# A nanobody against a peptidoglycan-binding domain

A phenylalanine on one of the target's helices lies beneath side chains from two nanobody loops, in a hydrophobic patch bordered by arginines. The target is a peptidoglycan-binding domain-containing protein from Acetobacteraceae, possibly one domain of it. All structures here are modeled, so every effect on binding is a prediction, not a measurement.

Target: MSEPANGSLVRLGAALCLIGALGSPARAADAQGQFALEGGGGAKCSAFVEAHDKRSPEVQLFLGWIDGYVTAANQLTPETFDLTPWQTGALLLDFAANYCRREPEHPFALAVSRVLGSLAPDRLRAPSTTVALQSGTRTVNLYEEVVRRAQQALSRRGYDVGTVDGAYGAKTRAAVEKFQTENRIEANGLLDQRTLFALLLQRPQQ

Starting nanobody: QVQLVESGGGLVQAEGSLRLSCLVSGDTGGFGTLGWYRQAPGKQREFVARINFFDSTDYADSVRGRFTISKDNSKKTLYLQMGSLQPEDTAVYYCRLDTFGDYWGQGTQVTVSS

Structure prediction before any mutation:
């Protein structure tokens, strides 16, 4: 990919051009692979990080931009229902900030694009029903498929989840609590963001 | 193109200290988990320490309390501060990035003399 130009202009990389050569329609960008960046997407990563670290109201501009971008990416990426099936907006902002601290001169849109590309292998390819997970007064709502993937991840790590079926039963809850304790996460028995990260975006230590 | 380059290894006397660095270049995907592993001659590579996106740290029992893992994103660098070194800490130390892919450095030698 060519280095993005200042002034909200980004050029598609060579890998995207090859997609067109494989019989995919050349539907992205102009004839030279160029497209405009809108709103917060055109801001420098350094400006986003400053707003993020100060907890500035401007962070809502960037969150709204992410929401719009992810929605469009879900619609336009083949075999994709949801690129971010369990990640909250807050987590996506944190992922983008982590990227941006390393690449302060990149546009924010590029940071988001790179984060989504890294998440794409774990996307939801089809609709899924949802399950409410409750512990005390706390409730977490998840796609059943995300619960199933968490159960698979726990089972591969040697925890007894019972059946890997997307149902949040007593064995699965106990396995989650044990995993949380062993990984120094609050042991609340819920598939919260930190727990899902450790199960689905980290490989086992081994 | 992700690259991991370790540095800071060397020869140190028992009870001494050493700080390892790992320069992490390329696209890490925004959420990678960084870690240190080691391999002594004739042994399998073993886990030493890791730090994830949330700055949660984990240590092998054999190094807990003696080693400290940390990172600095602006410098693109992972660190391992090693204290109270013993001859059994002698090994090649490897940096690992666990993200959308699984990436390893080429290692740096640490030798602890008695």
């Amino acid at each position: 990919m060519s280095e993005p130009a200042n002034g909200s202009l980004v050029r598609l990389g060579a890998a995207l051009c090859l997609i067109g050569a494989l019989g995919s329609p050349a539907r992205a960008a102009d004839a030279q692979g160029q497209f405009a960046l809108e709103g917060g997407g055109g801001a420098k990563c350094s400006a986003f990080v400053e707003a993020h670290d100060k907890r500035s109201p401007e962070v809502q501009l960037f969150l709204g931009w992410i929401d719009g971008y992810v929605t469009a990416a879900n619609q336009l990426t083949p075999e994709t229902f949801d690129l971010t099936p369990w990640q909250t907006g807050a987590l996506l902002l944190d992922f983008a900030a982590n990227y941006c601290r390393r690449e302060p001169e990149h546009p924010f849109a590029l940071a988001v694009s790179r984060v989504l590309g890294s998440l794409a292998p774990d996307r939801l390819r089809a609709p899924s029903t949802t399950v409410a997970l409750q512990s005390g007064t706390r409730t977490v709502n998840l796609y059943e498929e995300v619960v199933r993937r968490a159960q698979q991840a726990l089972s591969r790590r040697g925890y007894d989840v019972g059946t890997v079926d997307g149902a949040y039963g007593a064995k699965t809850r106990a396995a989650v609590e044990k995993f949380q304790t062993e990984n120094r996460i609050e042991a609340n028995g819920l598939l919260d963001q930190r727990t899902l990260f450790a199960l689905l975006l980290q490989r086992p230590q081994q | 193109q992700v690259q991991l380059v370790e540095s800071g290894g060397g020869l140190v006397q028992a009870e001494g200290s050493l700080r390892l660095s790992c320069l992490v270049s390329g696209d890490t995907g925004g959420f990678g988990t960084l870690g240190w592993y080691r391999q002594a001659p004739g042994k399998q590579r073993e886990f030493v320490a890791r730090i994830n996106f949330f700055d949660s740290t984990d240590y092998a029992d054999s190094v807990r309390g003696r080693f400290t893992i940390s990172k600095d994103n602006s410098k693109k660098t992972l660190y391992l501060q090693m204290g109270s070194l013993q001859p059994e800490d002698t090994a090649v130390y490897y940096c690992r990035l666990d993200t959308f892919g699984d990436y390893w450095g080429q290692g740096t030698q640490v030798t602890v003399s008695s």

Numbering is sequential along each chain, without an antibody scheme. That central phenylalanine is target F197. Substitutions are always in the nanobody, and each mutant is built on and compared with the incumbent, the best design so far.

## CDR1 and CDR2 on the helices

F54E+S56H changes CDR2, where F54 rests against target L91, R194 and F197, and S56 has no steady partner. The pair is predicted to be very harmful. The mutant cannot be placed reliably on the target, plausibly because a carboxylate is a poor replacement for a ring among nonpolar neighbors.

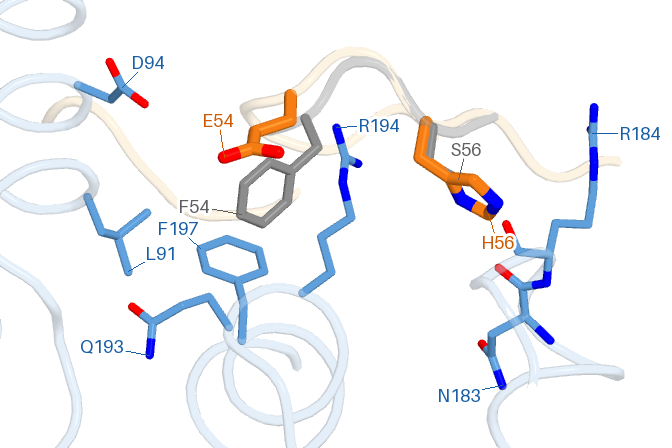
F54E+S56H overlaid on the earlier pose near target L91, R194 and F197, with old side chains gray, new ones orange and target residues blue. Only one of the repeated predictions is pictured each time, with dashes for its possible hydrogen bonds; only those that persist from model to model count as bonds in the text.

G30F+T33I alters CDR1, where the G30 backbone hydrogen-bonds to target N98 and T33 touches target Q202. This mutant is a far poorer predicted binder, with no dependable pose. A ring may not fit where glycine approaches the helix, though isoleucine could share the blame.

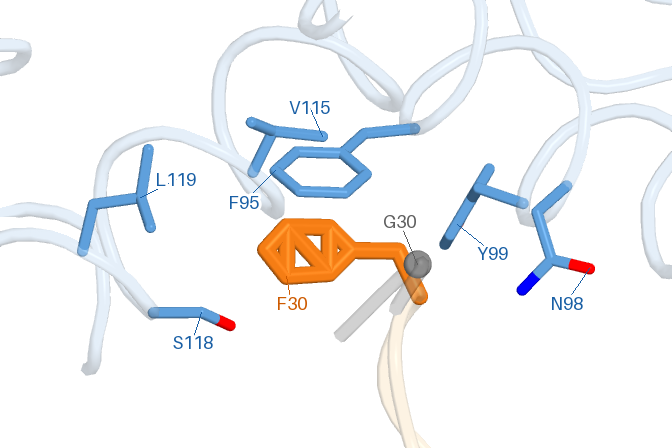
G30F beside target F95, N98 and Y99.

T28Q+F54I replaces a CDR1 threonine that grazes target R102, along with the ring against target L91, R194 and F197. It is far inferior by the score, and its placement is uncertain. Isoleucine keeps position 54 hydrophobic, so a broad, flat shape may matter too, although T28Q clouds that reading.

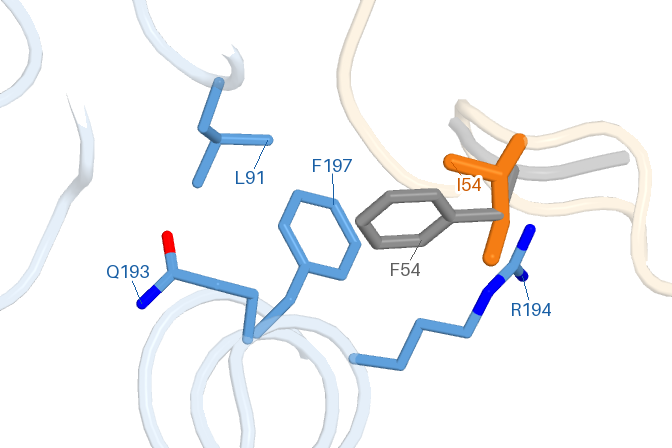
F54I overlaid on the earlier pose near target L91, R194 and F197.

## CDR3 and the target's tail

S56Y+G101W puts aromatics at the unengaged S56 and at CDR3's G101, whose backbone hydrogen-bonds to target R203. The pair is predicted to weaken binding greatly. No trustworthy complex emerges; either ring could crowd the interface, or CDR3 may need glycine's flexibility.

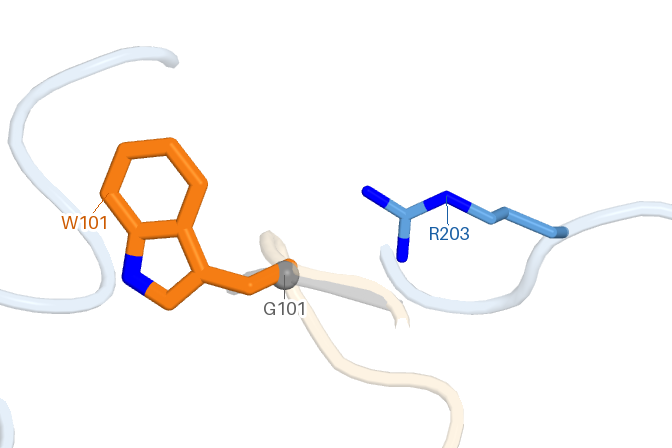
G101W overlaid on the earlier pose beside target R203.

In T33I+D102N, the original threonine touches target Q202 and the aspartate lies against target R203. The result is a much poorer predicted binder, without a settled pose. Losing a hydroxyl beside glutamine or a negative charge beside arginine could each be costly.

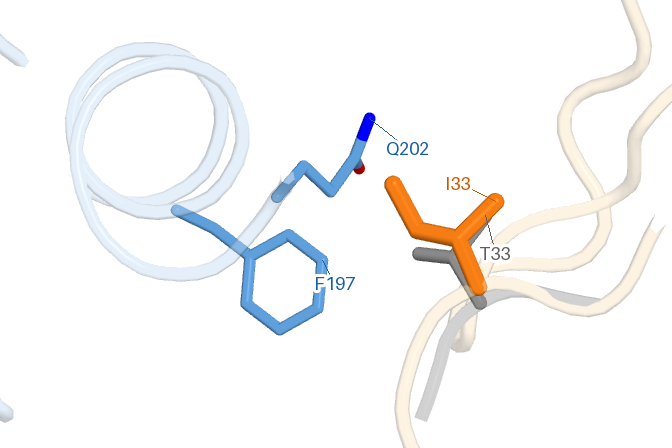
T33I overlaid on the earlier pose near target F197 and Q202.

T57E+D98E changes a CDR2 threonine whose backbone bonds to target R184, and a CDR3 aspartate that touches target Q202 and holds R203 by a salt bridge and a backbone hydrogen bond. The mutant is inferior by the score. E57 keeps its backbone bond, but E98 merely leans on target R203. Nanobody N52 gains contact with target Q202, while Y37 and T99 lose hydrogen bonds to the tail. Glutamate preserves the charge, so its extra length probably spoils the geometry.

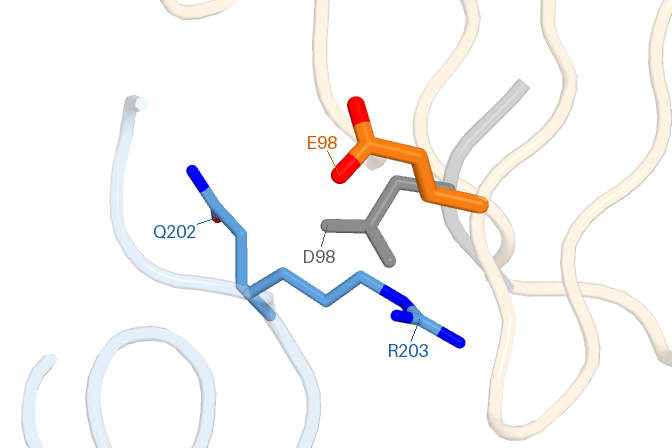
D98E beside target Q202 and R203.

## The hydrophobic patch and its borders

F53V+S56T shrinks a CDR2 ring that contacts target D94, F95, N98 and F197, and adds a methyl to the unengaged S56. The pair is predicted to be helpful, and the mutant becomes the incumbent. V53 retains those contacts except D94, and T56 brushes target R194. Nanobody N73 gains contact with target R101, while F31 leaves target F197 and N52 loses its bond to target Q202. Valine may cover the patch without pressing on an acidic residue, but neither substitution is tested alone.

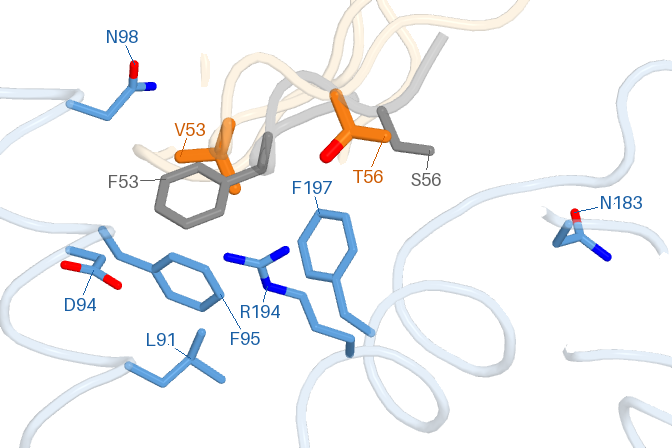
F53V+S56T among target D94, F95, N98, R194 and F197.

F54E+G101E introduces acids at the ring on target L91, R194 and F197 and at the glycine bonded to target R203. It is predicted to be very harmful, and the model finds no convincing arrangement. The nearby arginines apparently cannot compensate for losing the ring, the glycine or both.

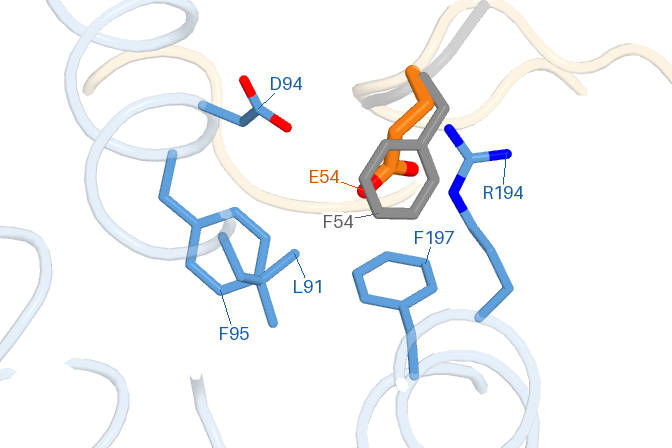
F54E overlaid on the earlier pose near target L91, R194 and F197.

F31L+D102N changes the CDR1 ring against target F95, S118, L119 and L201, and the aspartate beside target R203. The mutant is far inferior by the score. L31 keeps the ring's partners and adds target V115, whereas N102 has no lasting contact. Nanobody R50 and F100 gain contacts, but G26 and Y37 lose hydrogen bonds and D98 leaves target Q202. With the patch still covered, the missing charge is the likelier cause.

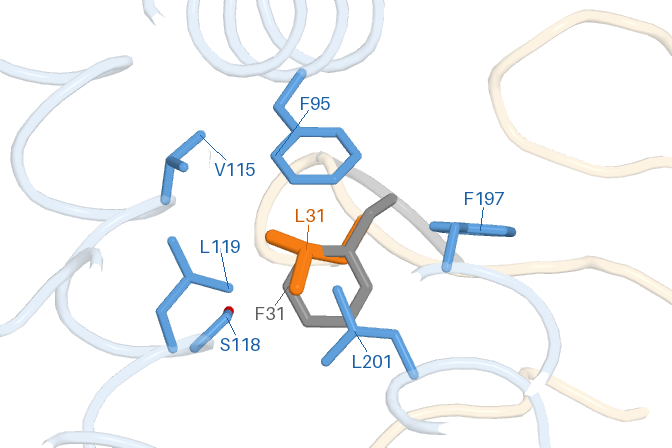
F31L among target F95, V115, S118, L119 and L201.

G26N+F54L replaces a CDR1 glycine whose backbone bonds to target R102, plus the ring on target L91, R194 and F197. The pair is predicted to weaken binding sharply, leaving the pose unresolved. Leucine may cover too little surface, or asparagine may disturb CDR1.

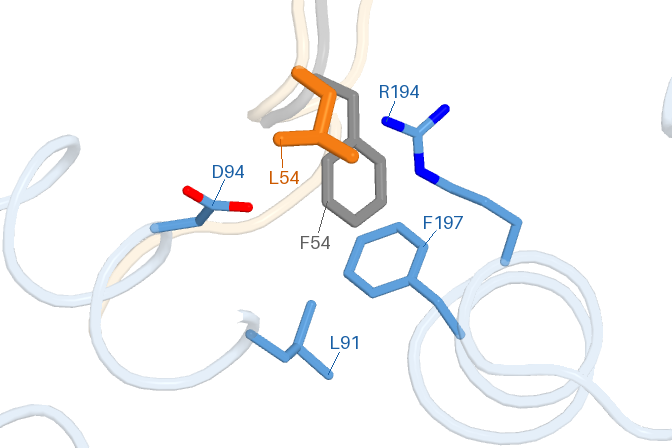
F54L overlaid on the earlier pose near target L91, R194 and F197.

F54L+D58T pairs the same ring replacement with a change to CDR2's D58, which now forms a salt bridge with target R184 and a hydrogen bond with target Q205. This is a far poorer predicted binder, with no credible placement. The recurring pattern points toward F54, although threonine also gives up the charge for that bridge.

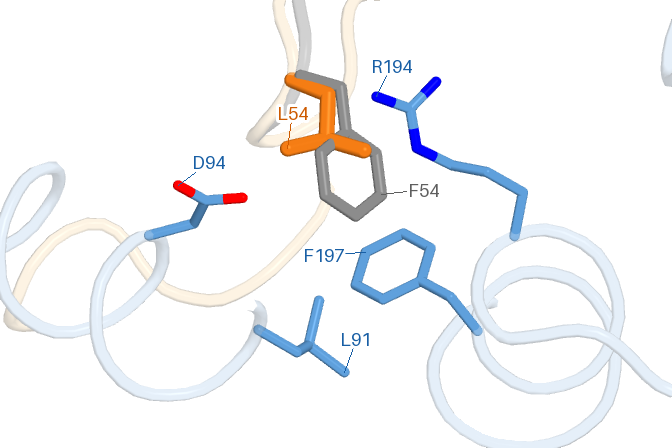
F54L overlaid on the earlier pose near target L91, D94, R194 and F197.

## CDR1 and CDR3 across the site

G30F+D98S changes the glycine bonded to target N98 and the aspartate that grips target Q202 and R203. It is predicted to be strongly harmful, and the complex cannot be modeled with confidence. Crowding at the helix and a short, neutral serine at the tail are both plausible causes.

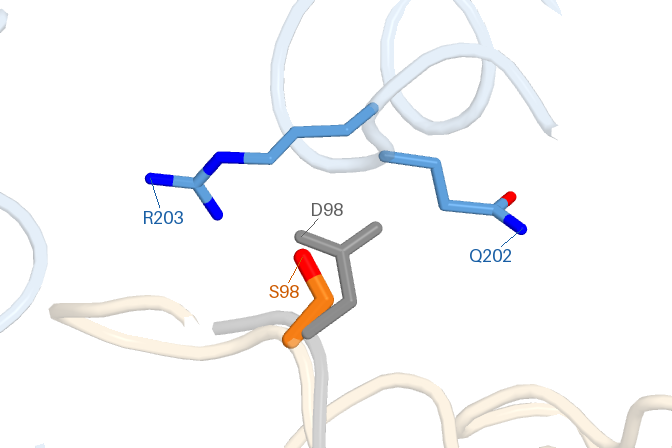
D98S overlaid on the earlier pose beside target Q202 and R203.

F31T+R96L replaces the ring against target F95, S118, L119 and L201, and a CDR3 arginine close to the like charge of target R203. The pair is predicted to strengthen binding, and this mutant takes over as incumbent. T31 still touches target F95 and L119 and hydrogen-bonds to S118, while L96 lies against target R203. Nanobody R50, N52 and K71 gain hydrogen bonds to target R203, Q202 and N98, respectively; Y37 and T99 lose theirs, and D98 loses its salt bridge. Relieved repulsion and a well-placed hydroxyl could both contribute, and their effects cannot be separated.

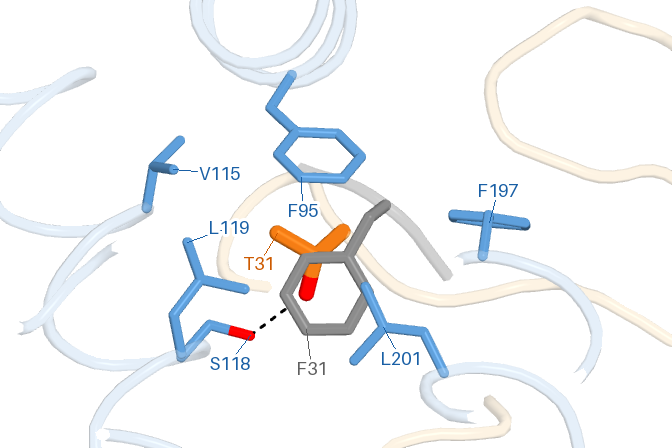
F31T among target F95, S118, L119 and L201.

G26Y+D98N alters a glycine that now only skims target R102, and the aspartate that touches target Q202 and bonds to the R203 backbone. The mutant is much inferior by the score. Y26 rests on target R102, and nanobody N98 keeps the backbone bond but leaves Q202. Nanobody F100 gains target S118 and L119, while D27 loses packing against target R114. These shifts do not readily explain so large a drop, though losing negative charge near R203 may matter.

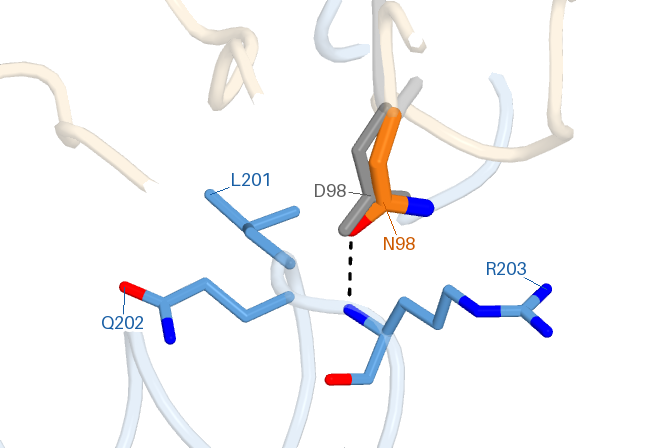
D98N near target L201, Q202 and R203.

N52P+D102L changes a CDR2 asparagine that touches target F197 and bonds to Q202, and an aspartate now salt-bridged to target R203. The pair is predicted to be very harmful, with no reliable binding mode. Neither new side chain can make those polar interactions, and proline may distort the loop.

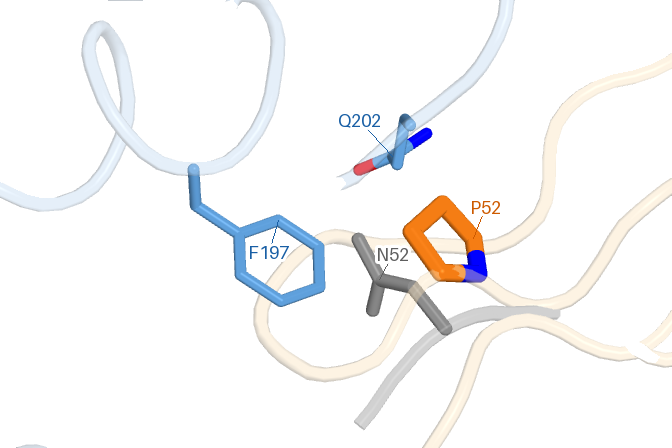
N52P overlaid on the earlier pose beside target F197 and Q202.

G26E+T33W enlarges two CDR1 residues with only glancing contacts, G26 at target R102 and T33 at target F197 and Q202. It is a far poorer predicted binder, and its position on the target is unclear. Light contact need not mean spare room, and these small residues may help shape the loop.

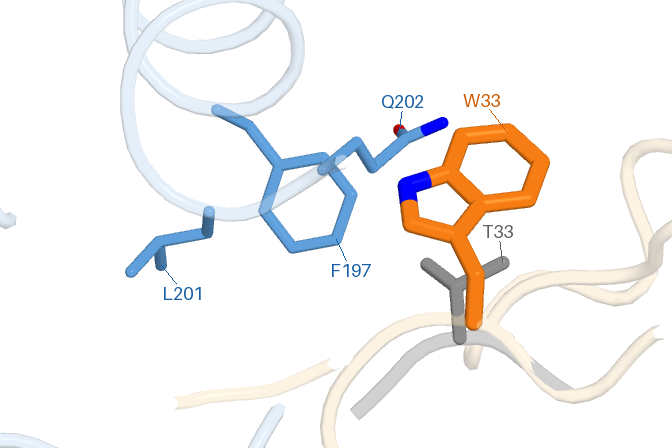
T33W overlaid on the earlier pose near target F197, L201 and Q202.

## What this target wants

The best design carries F31T+F53V+S56T+R96L. It is a far better predicted binder than the start, with a confidently modeled interface.

Final nanobody: QVQLVESGGGLVQAEGSLRLSCLVSGDTGGTGTLGWYRQAPGKQREFVARINVFDTTDYADSVRGRFTISKDNSKKTLYLQMGSLQPEDTAVYYCLLDTFGDYWGQGTQVTVSS

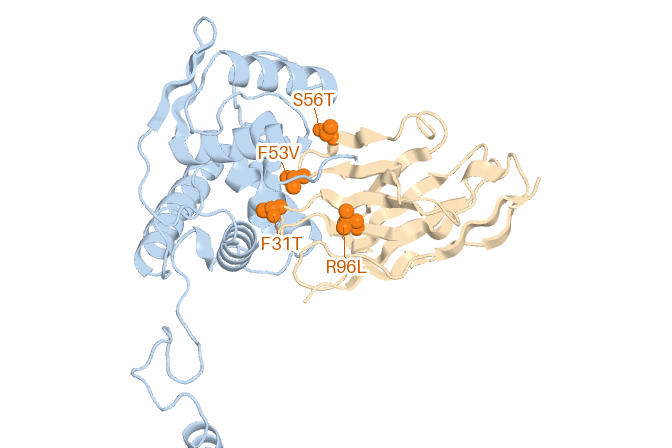
The final complex, with the target pale blue, the nanobody pale orange and side chains that differ from the start as orange spheres.

On the helices, the predictions favor phenylalanine at nanobody position 54 against target L91, R194 and F197, with a compact valine at 53 over target F95 and F197. Threonine suits position 31, where it combines nonpolar contact with a bond to target S118, and is accommodated at 56. N52 links target F197 and Q202.

Along the tail, the predictions favor aspartates at nanobody positions 98 and 102 and an uncharged leucine at 96, all around target R203. Nanobody R50 and D58 add hydrogen bonds to the tail, while D27 and K76 form salt bridges with target R114 and E103 elsewhere on the rim.

The predictions argue against replacing nanobody F54, lengthening D98, neutralizing D98 or D102, putting proline at 52, or enlarging G26, G30, T33 or G101. Because every substitution comes paired with another, these preferences are inferences, firmest where a position shows the same pattern with different partners.